Editing a nanobody against a DUF7674 domain-containing protein

The starting design is a nanobody that sits against a largely helical surface of its target, a DUF7674 domain-containing protein from Cytophagales. Every structure described here is computed, and every binding outcome is inferred from those structures rather than measured.

Target sequence: MNFIIVKPQLSKEELIELIIKEFPPTKEDILDEIYEGLIHLQVGVLADYTNQCIQKSRFDEVSRIFQFFDAVIDKVDSETDNAFYVSFLEHIDMDDGSNKQNEAIKLLPKKYLEAYKGLRNFS

Starting nanobody: EVQLVESGGGLVQTGGSLRLSCTASGSITSFYFMGWYRQVPGTQYELVAGILSDGSTIYEDSVKGRFTISRDNAKNTLYLQMNSLKPEDTGMYYCAGKRRGPPKLSWGQGTQVTVSS

The two are predicted to dock like this:
């Protein structure tokens, strides 16, 4: 009989601490008191940061953000998982045909590309 | 850029009802989050109810079952139906919305709700 290994699950609070640690420019906006308890708005700050990085051609940082997303998405609760799709992934502008956005979408792990395209079709 | 204007506040007795409206100067479909916040002077803002672009809703525990948030995209209007009002519901009620990117939140100027015992 094998033990069932339960993946460690990141709480919303632990996730927010990780985002602030890895991406310090997000700290002030994520910790705004009016966002407290609103994981969709907090995760949306990371999307806003990603879009700023794309516009500034900071593609190393964009890649780090996507690697972070990929690393945590299987460890979060269902509400936070939804927020990463509808308030992070859906909110990243990578589909207007510009050179910057074309470079950014190449950095998204391919397993998320179908979801991204589906989400943008409803925006 | 987009202006939000609240209406529907007033004085009402305990147990009464009010319906708050928030009309936007542009399309509300661009807001992926809209919500109602309230403040009693000298306190922090408190989220009362929120609605996401997929229609899912969030309520503060003290208003669950009494308040209903809804939106009418064709009228560019967010609503808060407030039933079974209590004196502790008294405060200034603000409509707020979040679009992608800056600015952080769009806010209305507020509408006063006063619940007398």
């Amino acid at each position: 009989m094998n033990f069932i290994i339960v993946k460690p699950q990141l709480s919303k609070e632990e996730l927010i601490e990780l985002i602030i640690k890895e991406f310090p420019p997000t700290k002030e906006d994520i910790l705004d008191e009016i966002y407290e308890g609103l994981i969709h708005l907090q995760v949306g700050v990371l999307a806003d940061y990603t879009n700023q990085c794309i516009q500034k051609s900071r593609f190393d940082e964009v890649s780090r953000i996507f690697q972070f997303f990929d690393a945590v998405i299987d460890k979060v609760d269902s509400e936070t998982d939804n927020a990463f799709y509808v308030s992070f992934l859906e909110h990243i502008d990578m589909d207007d045909g510009s050179n910057k956005q074309n470079e950014a979408i190449k950095l998204l792990p391919k397993k998320y590309l179908e979801a991204y395209k589906g989400l943008r079709n409803f925006s | 850029e987009v202006q939000l204007v609240e209406s529907g506040g007033g004085l009402v007795q305990t147990g009464g009802s009010l319906r708050l409206s928030c009309t936007a100067s542009g399309s509300i479909t661009s807001f992926y989050f809209m919500g109602w916040y309230r403040q009693v002077p000298g306190t922090q803002y408190e989220l009362v109810a929120g609605i996401l672009s997929d229609g899912s809703t969030i309520y503060e525990d003290s208003v669950k079952g009494r308040f209903t948030i809804s939106r009418d995209n064709a009228k560019n209007t967010l609503y808060l139906q407030m039933n079974s009002l209590k004196p502790e519901d008294t405060g200034m009620y603000y409509c707020a919305g979040k679009r992608r990117g800056p600015p952080k939140l769009s806010w209305g100027q507020g509408t006063q709700v006063t619940v007398s015992s």

Residues are numbered sequentially along each chain, without an antibody numbering scheme. All three of the nanobody's binding loops reach the target. In CDR1, Tyr32 and Phe33 together cover the target's Leu38, Leu41 and His91, while Leu52 of CDR2 rests on target His40. In CDR3, Lys98, Arg100 and Lys104 form salt bridges with the target's Asp48, Glu90 and Asp32, respectively. The framework also takes part, with Tyr37, Tyr45 and Trp107 gathered around target Ile34. Each variant is made from the best nanobody so far, called the parent, and is compared with it.

Variant 1. F33W/R100K changes Phe33, which lies against the target's Leu38 and Leu41, and Arg100, which pairs with target Glu90 and leans on His91. The binder bearing these edits is predicted to engage the target more tightly than the parent does, and it becomes the new parent. Trp33 meets the same leucines, perhaps covering them more fully with its larger ring system. Lys100 stays on target His91 and near the like-charged Arg120, but its salt bridge goes to Asp93. Either edit could account for the gain.

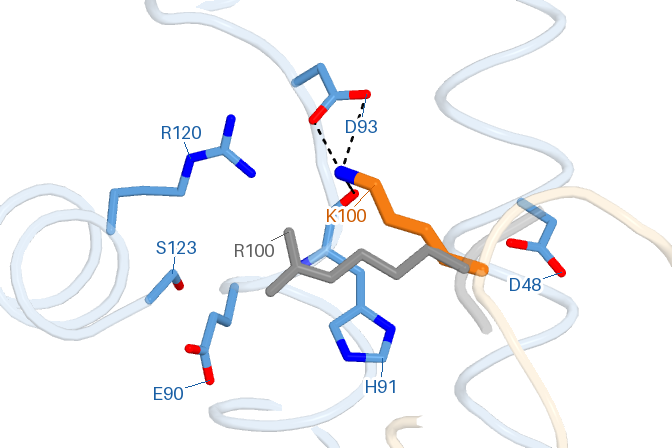
R100K is shown with the old side chain in gray, the new one in orange, and target residues including Glu90, His91, Asp93 and Arg120 in blue. Only one of the repeated predictions is pictured each time, with dashes for its possible hydrogen bonds; the text goes by what most predictions agree on, which may be fewer bonds.

Variant 2. G101N/P102V alters two neighbors in CDR3. Gly101 hydrogen-bonds through its backbone to target Asp48, which Pro102 only grazes. The predicted grip on the target tightens greatly, and both edits are carried forward. Asn101 keeps the backbone bond and adds a side chain that lies against target Asn51 and hydrogen-bonds to it, while Val102 remains at the margin. The pairing of two amides is a plausible source of the gain, although removing proline may also help the loop settle.

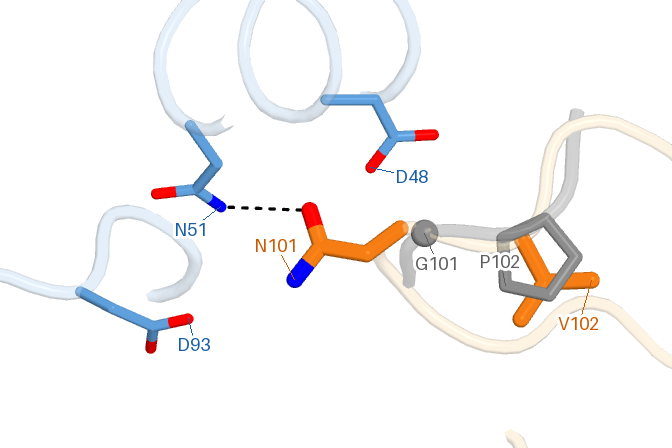
G101N/P102V is shown beside the target's Asp48, Asn51 and Asp93.

Variant 3. W33Q/K100I replaces the tryptophan on the target's leucines and the lysine that now bonds to both target Asp93 and the His91 backbone. With these edits in place, the target is expected to be engaged far worse than by the parent. No reliable bound arrangement emerges, so the new contacts are unknown. Putting a polar group on a hydrophobic patch and removing a charge beside an aspartate could both be costly.

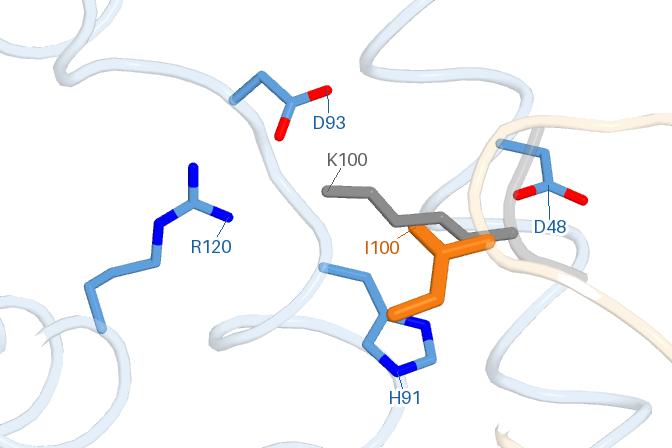
K100I is laid onto the parent's pose near the target's Asp48, His91, Asp93 and Arg120.

Variant 4. L52V/R99Q shortens the leucine on target His40 and replaces a CDR3 arginine that has no lasting target contact. Given these edits, the binder is predicted to bind better, and this variant becomes the parent. Val52 still touches target His40, Gln99 finds no steady partner, and the binder's Asp54 gains a hydrogen bond to target Asn82. The smaller side chain may let CDR2 sit more favorably, though its effect cannot be separated from that of R99Q.

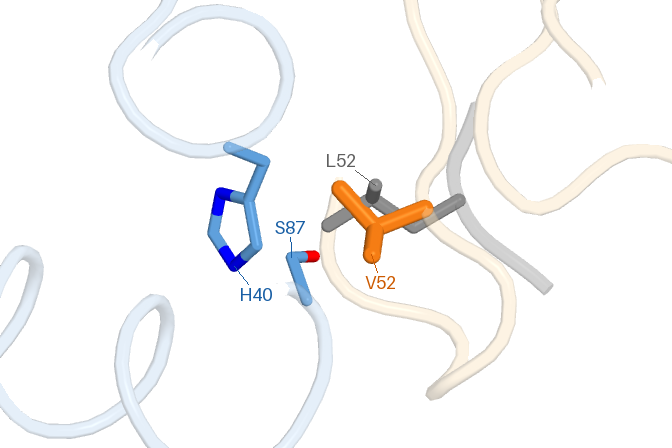
L52V is shown with the target's His40 and Ser87.

Variant 5. S56K/N101Y changes Ser56 of CDR2, which brushes target His40, and Asn101, the partner of target Asn51. The modelled grip loosens greatly, so the parent is kept. Lys56 reaches target Asn82, while Tyr101 lies against target Asn51 and Asp93, hydrogen-bonding to the aspartate in place of the asparagine. The added contacts do not explain the decline, but the ring may suit this site less well than a compact amide.

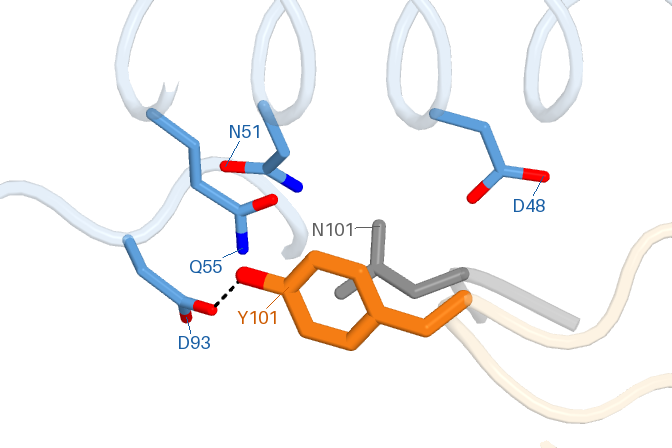
N101Y is shown among the target's Asp48, Asn51, Gln55 and Asp93.

Variant 6. Y32L/W33Y alters adjacent CDR1 aromatics: Tyr32, on the target's Leu41 and His91, and Trp33, on its Leu38 and Leu41. The binder bearing this pair is predicted to engage the target far less tightly than the parent does. Leu32 retains only target His91 and Tyr33 only target Leu41, and the binder's Lys100 loses its bond to the His91 backbone. Thinner coverage of the hydrophobic patch is a likely cause.

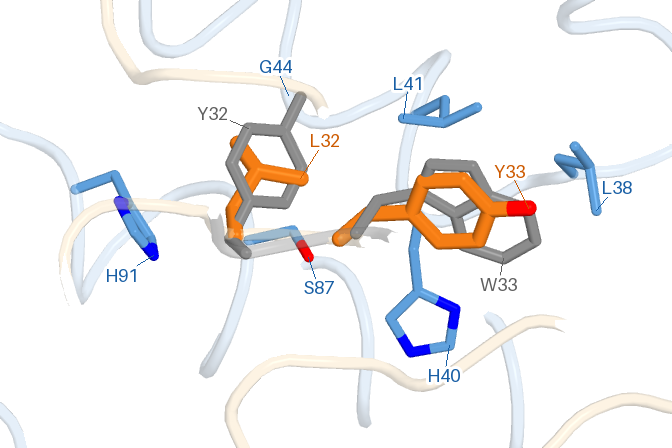
Y32L/W33Y is shown with the target's Leu38, Leu41 and His91.

Variant 7. Y32H/V52L replaces the tyrosine spanning target Leu41 and His91 and returns the valine on target His40 to leucine. With both in place, computed engagement is far worse than the parent's. His32 fails to reach target Leu41. Leu52 still meets target His40, but CDR2 loses the contacts of Asp54 with target Asn82 and of Ile58 with target Leu38. Both loops may therefore share in the loss.

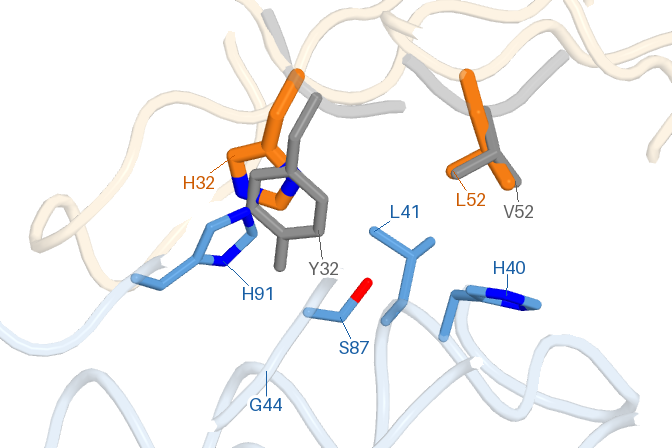
Y32H/V52L is shown with the target's His40, Leu41 and His91.

Variant 8. D54P/N101L removes the side chains that hydrogen-bond to the target's Asn82 and Asn51. If the binder is given these edits, it is expected to bind far worse. Pro54 makes no steady contact. Leu101 keeps the backbone bond to target Asp48 and touches Asn51, but although it resembles asparagine in shape, its side chain cannot hydrogen-bond. The missing polar contacts probably matter, and proline may also strain CDR2.

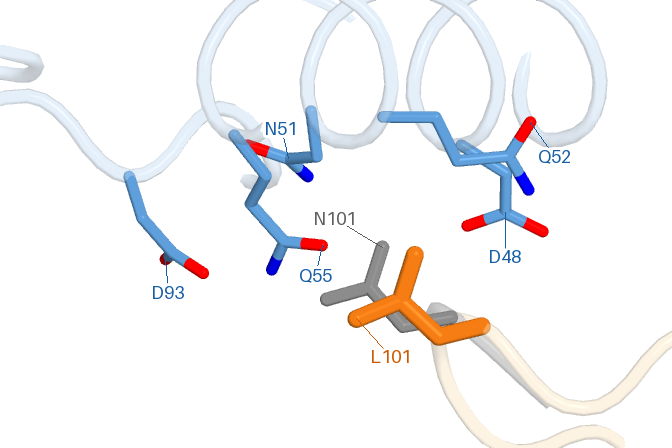
N101L is shown near the target's Asp48, Asn51 and Asp93.

Variant 9. S30I/V52I changes a CDR1 serine with no lasting target contact and enlarges the valine on target His40. The predicted grip neither tightens nor loosens appreciably, and the parent stays. Ile30 gains no partner, Ile52 keeps the contact with target His40, and the binder's Asn101 adds a hydrogen bond to target Asp93. Position 52 appears to tolerate isoleucine, which branches close to the backbone as valine does.

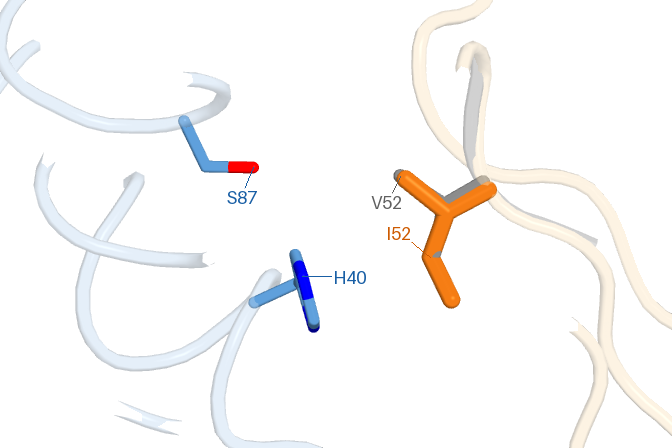
V52I is shown beside the target's His40 and Ser87.

Variant 10. Y32R/K100R puts arginine in place of the tyrosine on target Leu41 and His91 and of the lysine paired with target Asp93. The binder bearing these edits is predicted to hold the target far less tightly than the parent does. Arg32 forms a salt bridge with target Asp48 and bonds to the Gly44 backbone, but leaves Leu41. Arg100 keeps the bridge to target Asp93 but lacks the bond to the His91 backbone. The new polar contacts apparently cannot repay these losses.

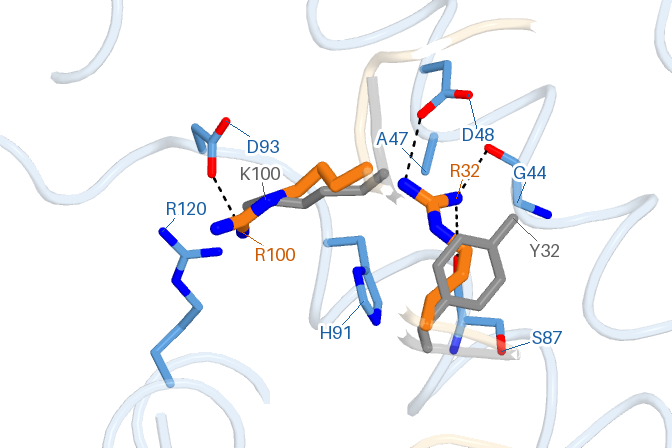
Y32R/K100R is shown with the target's Gly44, Asp48, His91 and Asp93.

Variant 11. D54E/K100R lengthens the aspartate bonded to target Asn82 and again replaces the lysine at target His91 and Asp93. With these edits in place, the target is predicted to be engaged about as well as by the parent, which is retained. Glu54 keeps the bond to target Asn82 and touches Val86, while Arg100 pairs with target Glu90. Both edits preserve charge, and their tolerance suggests that Y32R is the more damaging edit in variant 10.

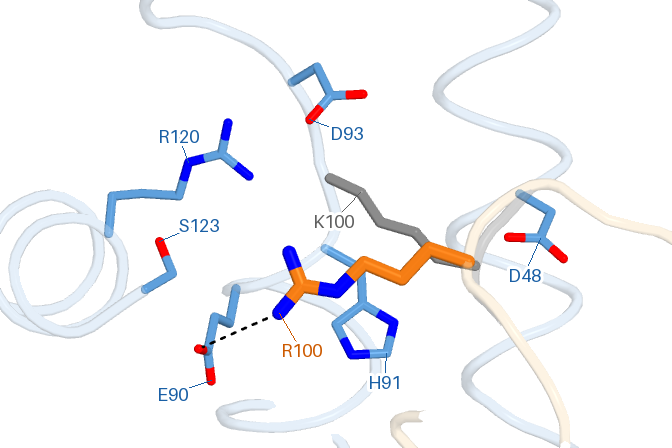
K100R is shown among the target's Glu90, His91, Asp93 and Arg120.

Variant 12. I58S/N101H changes the CDR2 isoleucine resting on target Leu38 and the asparagine bonded to target Asp48 and Asn51. Given this pair, the binder is expected to bind far worse. Ser58 loses touch with the target, and His101 bonds to target Asp93 while giving up both original hydrogen bonds. Lost hydrophobic cover and a shifted CDR3 could each contribute.

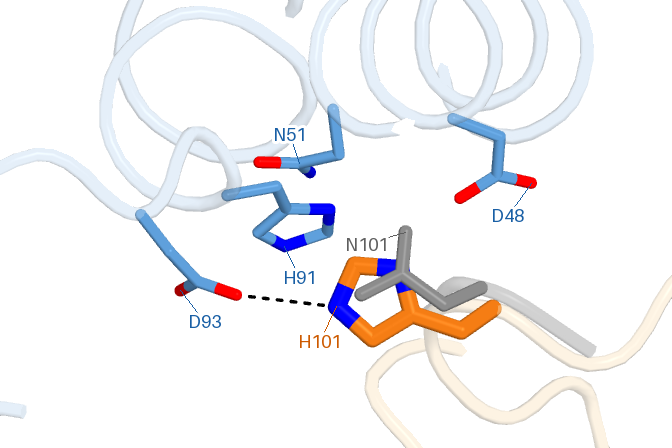
N101H is shown with the target's Asp48, Asn51, His91 and Asp93.

Variant 13. K100S/N101Y replaces the CDR3 lysine at target His91 and Asp93 together with the asparagine at target Asn51. The resulting binder is computed to engage the target far less tightly than the parent does. Tyr101 hydrogen-bonds to both Asn51 and Asp93 of the target, but Ser100 has no salt bridge and hardly reaches the surface, and the binder's Tyr32 slips off target Leu41. A bond to Asn51 thus seems insufficient when surrounding contacts give way.

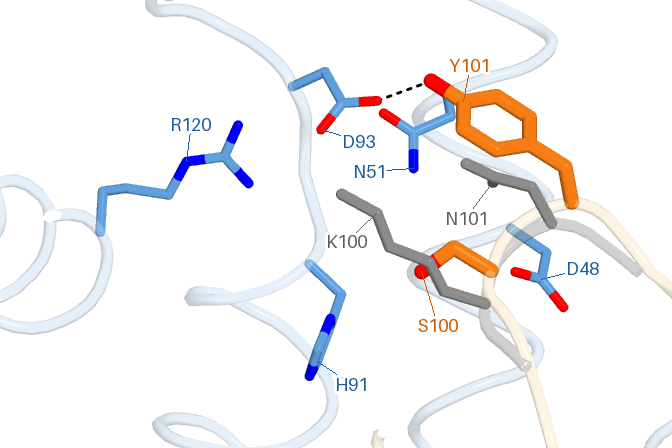
K100S/N101Y is shown near the target's Asp48, Asn51, His91 and Asp93.

Variant 14. Y32L/N101F puts nonpolar side chains where tyrosine meets target Leu41 and His91 and where asparagine bonds to target Asp48 and Asn51. The modelled grip loosens sharply. Leu32 again misses target Leu41, and Phe101 lies against target Asn51 and Asp93 with neither hydrogen bond preserved. A phenyl ring is probably a poor match for those polar neighbors, though the two edits are not separated here.

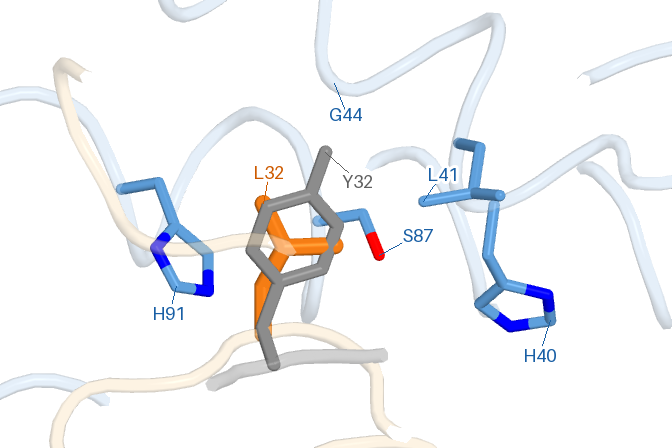
Y32L is shown with the target's Leu41, Gly44 and His91.

Variant 15. V52L/K98S changes the valine on target His40 and Lys98, which lies along the target's Tyr35 and Leu41 and pairs with its Asp48. With these edits in place, predicted engagement is far worse than the parent's. The binder cannot be placed on the target with confidence. Serine offers neither the reach nor the charge of lysine, which is a plausible cause, but leucine at position 52 may add to the cost.

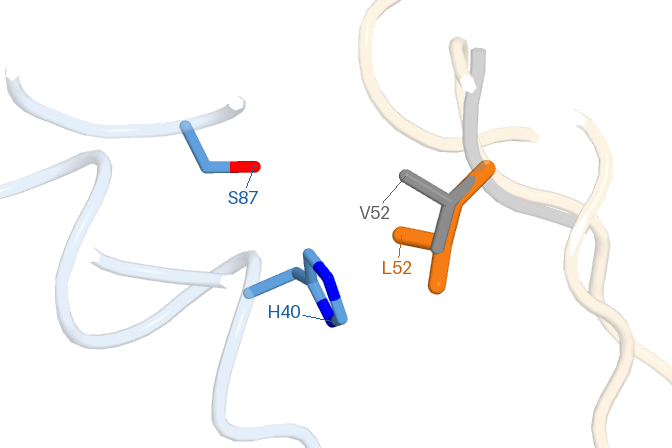
V52L is laid onto the parent's pose beside the target's His40 and Ser87.

Variant 16. S56R/N101V replaces the serine that skims target His40 and the asparagine bonded to target Asn51. If the binder is given these edits, it is expected to bind far worse. Its position on the target is too uncertain for contacts to explain the result. On chemical grounds, valine cannot supply the side-chain hydrogen bond, and a long arginine may be hard to accommodate in CDR2.

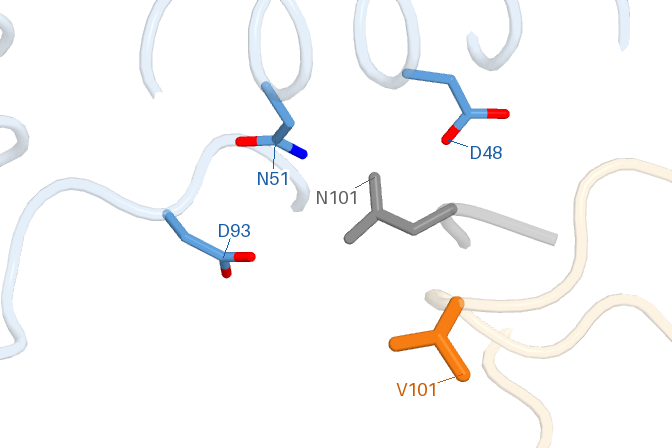
N101V is shown with the target's Asp48, Asn51 and Asp93.

Variant 17. Y32L/V52E replaces the tyrosine on target Leu41 and His91 and puts an acid where valine touches target His40. The binder bearing these edits is predicted to engage the target far less tightly than the parent does. Glu52 hydrogen-bonds to target His40, but Leu32 lacks the Leu41 contact, and the bonds to target Asn82 and the His91 backbone disappear. These losses seem to outweigh the new bond.

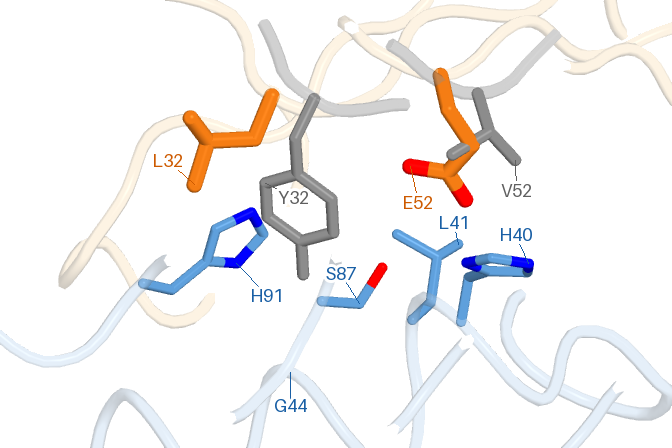
Y32L/V52E is shown with the target's His40, Leu41 and His91.

Variant 18. Y32H/N101S shrinks both the ring on target Leu41 and His91 and the polar side chain at target Asn51. The predicted grip loosens greatly. His32 hydrogen-bonds to target His91 but leaves Leu41, and Ser101 keeps only the backbone bond to target Asp48. Both replacements appear too short to do the work of the originals.

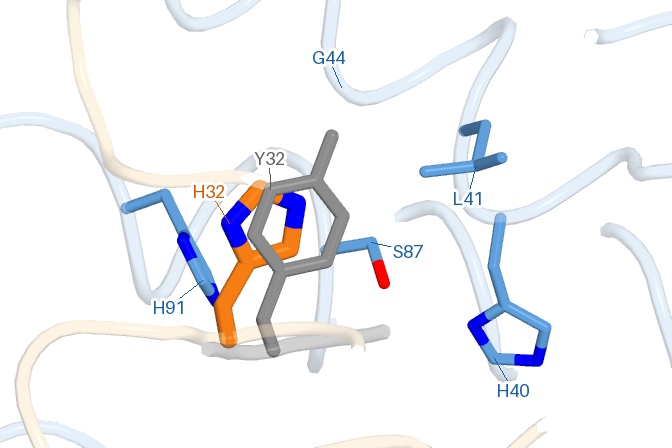
Y32H is shown near the target's Leu41, Gly44 and His91.

The best design overall is variant 4, which carries F33W/L52V/R99Q/R100K/G101N/P102V. It is predicted to bind far better than the starting nanobody, and its interface is modelled with confidence.

Final nanobody: EVQLVESGGGLVQTGGSLRLSCTASGSITSFYWMGWYRQVPGTQYELVAGIVSDGSTIYEDSVKGRFTISRDNAKNTLYLQMNSLKPEDTGMYYCAGKQKNVPKLSWGQGTQVTVSS

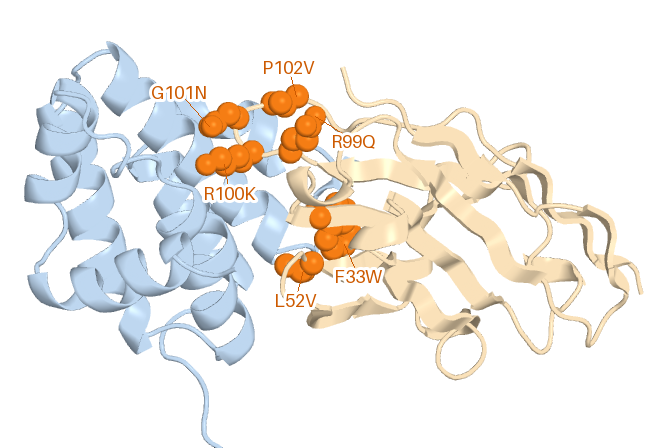
The final complex is shown with the target in pale blue, the binder in pale orange, and the side chains that differ from the start as orange spheres.

Because the edits come in pairs, preferences at single positions remain inferences. Over the target's Leu38, Leu41 and His91, the predictions favor large aromatics, namely the binder's Tyr32 and Trp33. Hydrophobic support comes from Leu47 and Ile58 on target Leu38, Leu105 on target Tyr35, and Tyr37 and Trp107 on target Ile34, although of these only Ile58 is tested. In CDR2, the predictions favor valine or isoleucine at position 52 against target His40, and aspartate or glutamate at 54 to bond with target Asn82.

Toward the target's acidic residues, they favor positive charge in CDR3: lysine at 98 for Asp48, and lysine or arginine at 100 for Asp93 or Glu90. At 101 they favor asparagine, whose amide meets target Asn51 while its backbone holds Asp48. They argue against uncovering the target's leucines, removing either positive charge, or exchanging Asn101 for a bulky, nonpolar or shorter residue, even when the change brings new contacts.